User: My target is a bacterial FMN reductase: MTFPQHRPRIVGLGGSPRPGSSAEQALRCVLEEARRLGADTRLIAGADLAVPLFDPTARIRPPGVFRLLSEVAEADGVVLASPAYHGSLSGLVKNALDYLEELRDEPRPYLSGRAVGCVAVGQGWQGAMTTLGALRDVVHALRGWPTPLGVAVNTAEGAFDADGVLVDPGLRDRLHLMAAEVVGFARRARAPRGPAGEPVGAGTWAGASHDV

My starting minibinder is: MSDDEDGDAFFASEEAATRFMRVMQRLIDAVEAGNYDLDEEAREYMKHPNFRRGLQKAFRSPSLKRLVRDYVEAQ

Predicted starting complex, target first:
């Protein structure tokens, strides 16, 4: 049995301003597995997140915002990874997510129609778990489908070595399972719906219409 | 396509990004008016896969079209 020829697009968003953060490394682990499962991946991290503080009254957005939003709008699935700061996700990651308000008029507004894997990275289980909960709440508010598996990472448990490399095989296995959940949902979501501008079936749907 | 091939050069400076957005808006306007006769600059940009992908995304997305238009008009 082979997978369909169409490759789902999975966007990873997260990390910190510095390259190689633990959150970014966890995100890369999920995206590497998504690629092995046949997805195309995009990473939005570091400087890509350095957009102005979201102002809901502003109408002019710099081109960096266009770049950010174009990747999310095209995405079939999303993975978020944030450090745990003061019991929640970082301001950097939250600010990028606030810009998804600009996708309010899309056929799939915000994160609608997408599974979203959530990874929270902290120096302690309580902060990591609280942050994971906050990430999943934001995903729900943005109409996304948080994967059943959320991943909290406690850096105090030695999940990363001194060079920042992920060395915990149990964590790697959970991140790989999350990648499978995101990719699997992306494939199912594409199959049951007609994309905007590609009408299908009875009325606008070709493959899954019950009105035929 | 991959992270290392996305249009980093187009967004390397404010000037490059503005030019990208202006060419994109011009092409959107031309196609919506039924004019497919591309000028030399537009033909040059259409050689780049990352520009073509951005243009396709903008055509499919009312939000991205709005963002491009509003940015270019403010310049």

How does it sit?

Expert: Every structure and binding verdict here comes from computation, not experiment. Binder M21, M24, L64 and V68 surround target F66, while binder F11, A17 and Y71 cover target P63. Around this nonpolar core, binder K57 pairs with target E71 and E74, binder S63 hydrogen-bonds to target E102 and E106, and binder R53 lies near target R9 and R42.

User: Is A74I an upgrade?

Expert: No, a predicted downgrade. In helix 4, alanine rests against target I60, and isoleucine also reaches R59. The binder shifts and its M24 leaves target F66, suggesting that bulk at this edge disturbs the core.

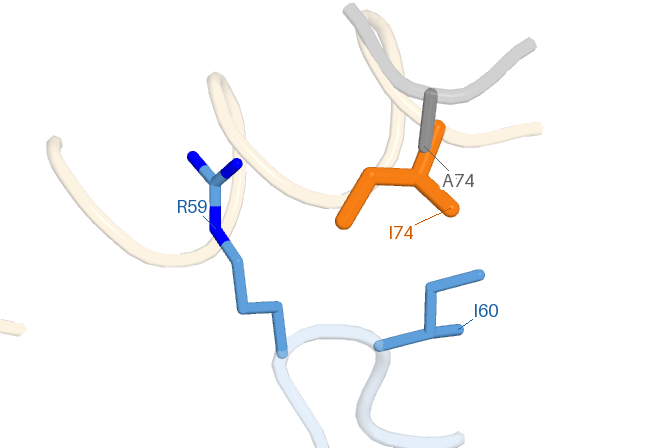
A74I beside target R59 and I60, with the old binder overlaid on the new pose, the old side chain gray, the new orange and target residues blue. Throughout, dashed lines are the polar contacts of just the one model drawn; a bond that most other predictions lack is treated as absent in the text.

User: Good or bad for binding: M1Q/S2H/Y71D?

Expert: Very bad, as modelled, with no reliable placement. Binder M1 and S2 have no steady contacts to lose, whereas Y71 in helix 4 covers target P62 and P63. Replacing that ring with a charge is the likeliest cause, though it isn't isolated.

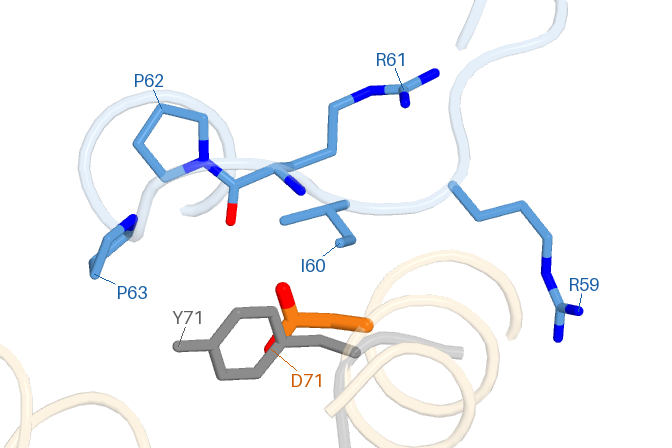
Y71D with target R59 through P63.

User: Is K57E something I'd regret ordering?

Expert: Probably; predicted binding gets worse. This helix 3 position trades salt bridges with target E71 and E74 for one with R9. The new acid remains against target E74, which may repel it, and binder D8 and F11 lose target R67.

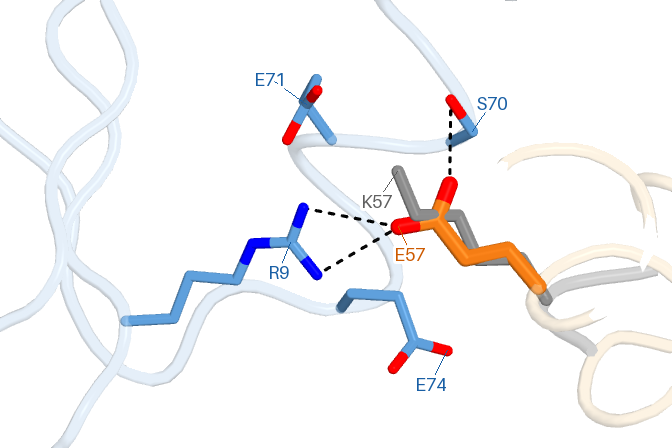
K57E among target R9, S70, E71 and E74.

User: Is binding impaired by R53E/L67I?

Expert: Not at all; it's predicted to be greatly enhanced, and this candidate becomes the incumbent, the design to build on. In helix 3, E53 turns a like-charge encounter with target R42 into a salt bridge. In helix 4, I67 keeps leucine's contacts with target R61 and E102 and adds F66. Either could account for the gain.

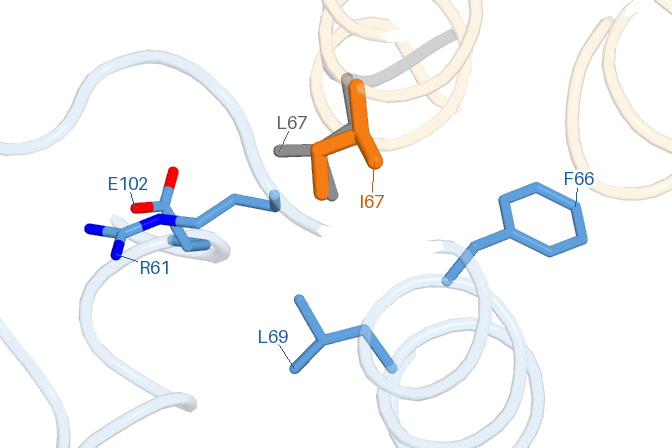
L67I near target R61, F66 and E102.

User: Does T18I/I67M/D70S bind more tightly or more loosely than the incumbent?

Expert: More loosely, by prediction. Binder position 18 makes no lasting contact either way. Methionine keeps target F66 but trades E102 for P63 and V65, while serine gives up helix 4's salt bridge to target R59. Either change could be costly.

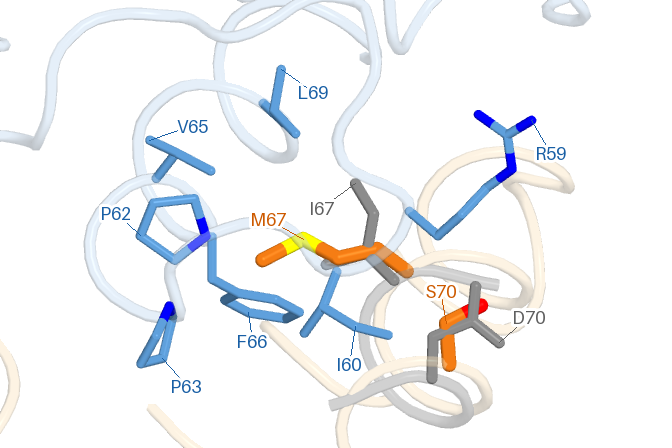
I67M/D70S with target R59, P63, V65 and F66.

User: Would it bind better or worse after D8H/Y71F?

Expert: Worse, the computation suggests. Histidine forfeits the binder loop's salt bridge to target R67. Phenylalanine, lacking tyrosine's hydroxyl, keeps target P63 but loses P62. Binder I67 also leaves target R61 and F66, so the cost may be spread out.

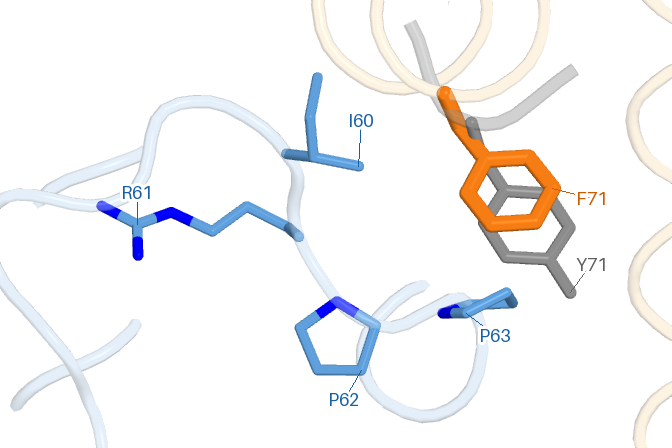
Y71F beside target P62 and P63.

User: Is M1I/R60K/A74W an upgrade?

Expert: No, a large predicted downgrade. Binder position 1 hardly engages, and lysine preserves helix 3's salt bridge to target E74. Tryptophan still meets target I60, but the pose moves, as with A74I, so hydrophobic bulk there is a plausible culprit.

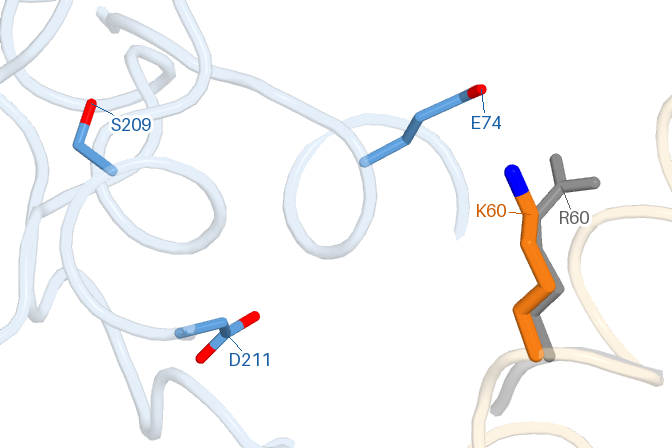
R60K with target E74, S209 and D211.

User: Good or bad for binding: S63R/Y71Q?

Expert: Very bad, in the prediction. In helix 4, arginine exchanges serine's hydrogen bonds for salt bridges to target E102 and D105, but approaches positive R104. The binder shifts, and its R66 loses target E102. Glutamine also drops target P62, so both substitutions are suspect.

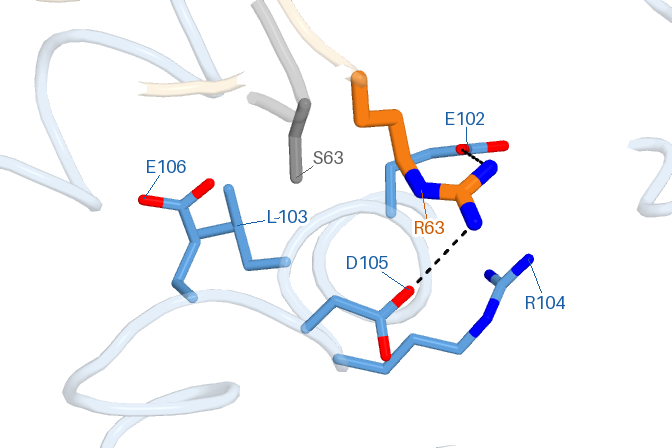
S63R along target E102 through E106.

User: Would I regret ordering D4A/F11W/D70I?

Expert: Probably; computed binding is much worse. Binder position 4 stays unengaged. Tryptophan in the loop adds target F66, but binder F20 loses it, perhaps through crowding. Isoleucine replaces the salt bridge to target R59 with packing against R59 and I60, possibly a poor exchange.

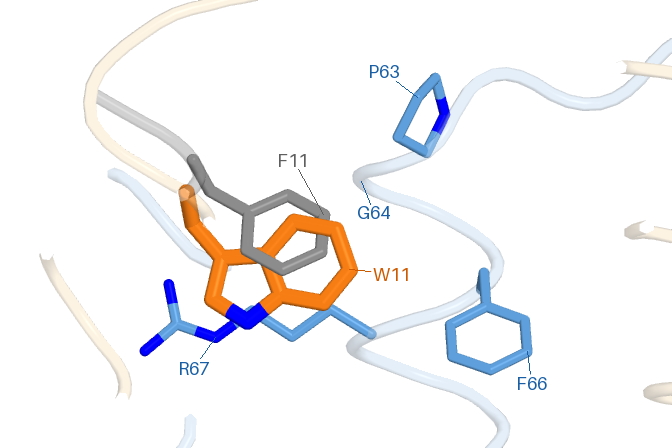
F11W near target P63, F66 and R67.

User: Is binding impaired by S63T?

Expert: No, modelled binding is enhanced, and T63 joins the incumbent. Serine hydrogen-bonds to target E106 and the E102 backbone, whereas threonine simply rests against E102 in a shifted pose. The contacts don't explain the gain.

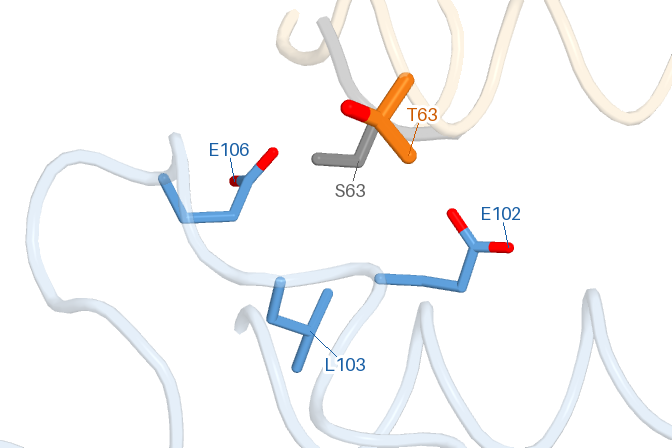
S63T beside target E102, L103 and E106.

User: Does E53R make binding tighter or looser?

Expert: Neither; it's expected to bind about as well, so E53 stays. Arginine loses the salt bridges to target R9 and R42 and lies against R9, while binder D8 regains target R67. This hints that L67I drives the earlier paired gain, although the background now differs.

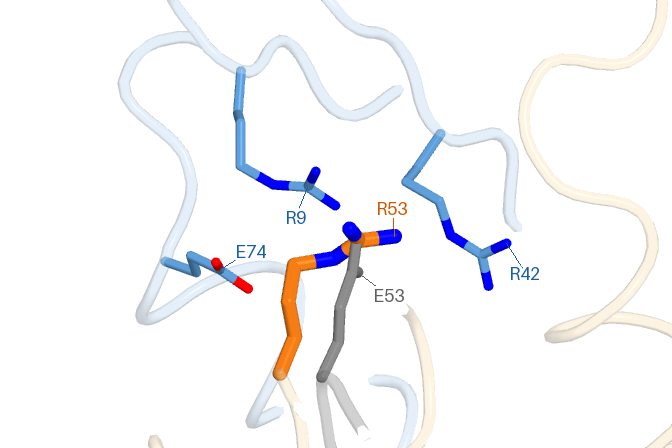
E53R with target R9, R42 and E74.

User: Better or worse after A9D/G54Y/K57V?

Expert: Better, as computed, and all three enter the incumbent. In helix 3, glycine only grazes target F66, while tyrosine spreads across F66, R67, S70 and E71, hydrogen-bonding to E71. Valine retains target S70 and E74, shedding both the E71 salt bridge and a like-charge encounter with R9. Binder D9 has no steady partner. The pose shifts, and filling the space beside glycine may help, but no substitution earns sole credit.

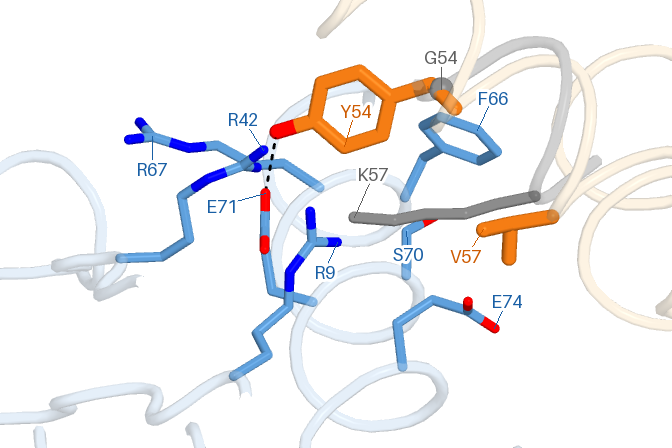
G54Y/K57V facing target F66, R67, S70, E71 and E74.

User: Is A74E an upgrade?

Expert: No, more of a predicted sidegrade, so alanine stays. Both side chains touch target I60. Flexible, polar glutamate may turn toward solvent in a way isoleucine and tryptophan cannot.

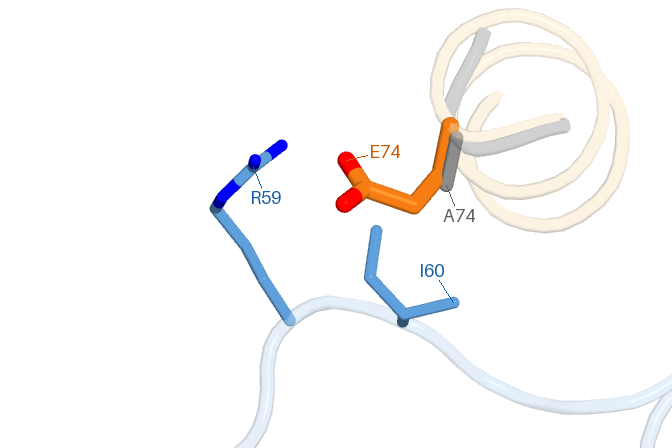
A74E beside target R59 and I60.

User: Good or bad for binding: Y54F?

Expert: Neither, as modelled, and the incumbent keeps tyrosine. Phenylalanine covers the same target residues without the hydrogen bond to E71, suggesting that the hydroxyl is dispensable.

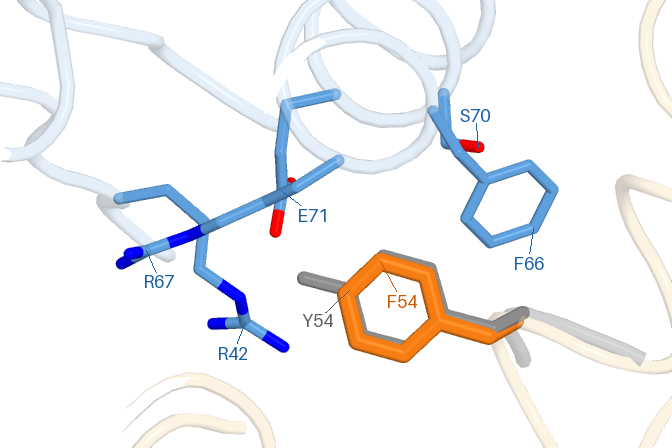
Y54F against target F66, R67, S70 and E71.

User: Is T63H/V68W/D70Q an order I'd regret?

Expert: Probably; predicted binding falls sharply. Histidine gains hydrogen bonds to target E102, but glutamine loses the salt bridge to target R59. Tryptophan in helix 4 keeps valine's contact with target F66 while binder F20, A58 and L64 lose theirs, as though the large ring displaces its neighbours.

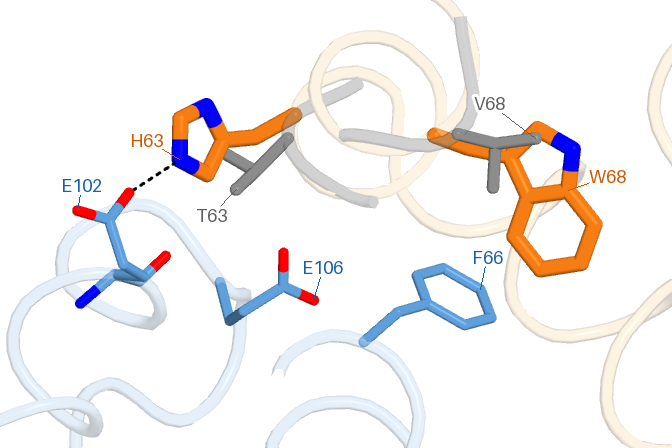
T63H/V68W with target F66, E102 and E106.

User: Is binding impaired by L64V/D70I?

Expert: Yes, severely in the prediction, which yields no trustworthy pose. In the incumbent's helix 4, L64 contacts target F66, L69 and S70, and D70 pairs with target R59. Valine may be too short, and isoleucine cannot form that salt bridge.

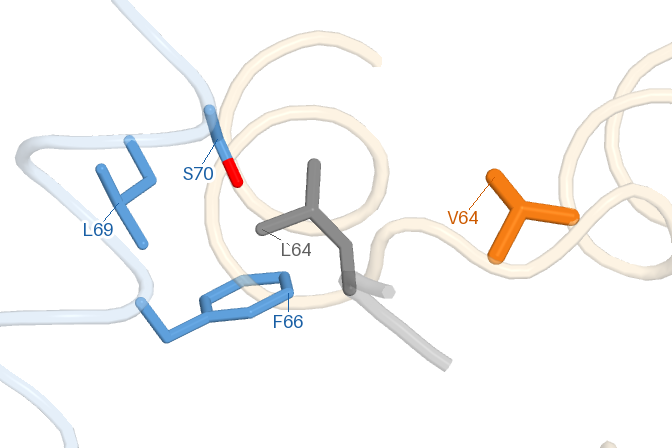
L64V near target F66, L69 and S70, with the candidate overlaid on the earlier pose.

User: Would it bind better or worse after R60E/L64Y?

Expert: Much worse, by computation, and in a different pose. Glutamate abandons arginine's salt bridge to target E74, and its backbone hydrogen-bonds to target R136. Tyrosine leaves the target's F66 patch for L149 and R174. Charge repulsion and core crowding could both disfavor the original site.

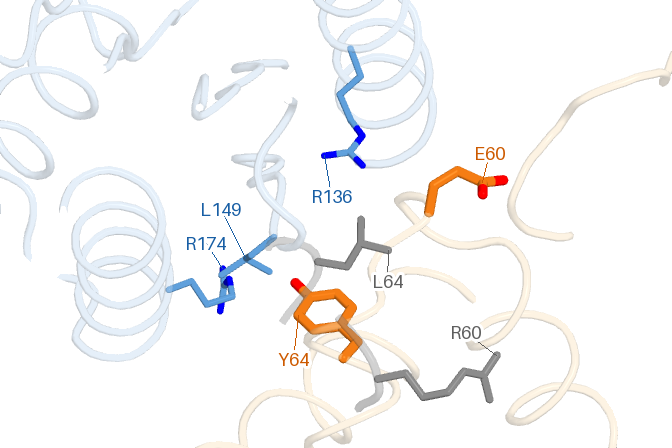
R60E/L64Y with target R136, L149 and R174, the old binder overlaid on the new pose.

User: Which design comes out best, and what does this target want?

Expert: The best carries A9D/R53E/G54Y/K57V/S63T/L67I and is predicted to bind far better than the start, with a confidently modelled interface: MSDDEDGDDFFASEEAATRFMRVMQRLIDAVEAGNYDLDEEAREYMKHPNFREYLQVAFRSPTLKRIVRDYVEAQ

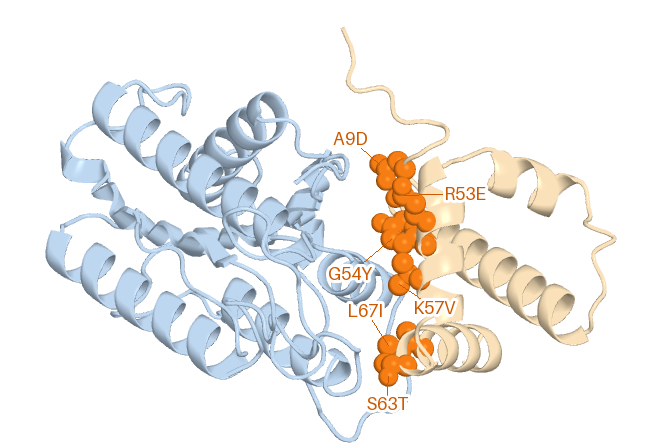
The whole complex, with the target pale blue, the binder pale orange and side chains differing from the start as orange spheres.

The predictions favor a fitted hydrophobic surface around target F66 and P63, supplied by binder F11, A17, F20, M21, M24, A58, L64, I67, V68 and Y71. They also favor an aromatic ring at binder position 54, either tyrosine or phenylalanine, alongside V57, and threonine over serine at 63.

At the rim, they favor a positive binder residue at 60 facing target E74 and an acid at 70 facing target R59, though neither is tested alone. Charge at binder position 53 appears to matter little, and position 74 accepts alanine or glutamate.

They disfavor hydrophobic bulk at binder position 74. On the less certain evidence of combined substitutions, they also disfavor tryptophan at 11 or 68 and replacing L64 or Y71. An added contact seems worth little when it pulls other binder residues away from target F66.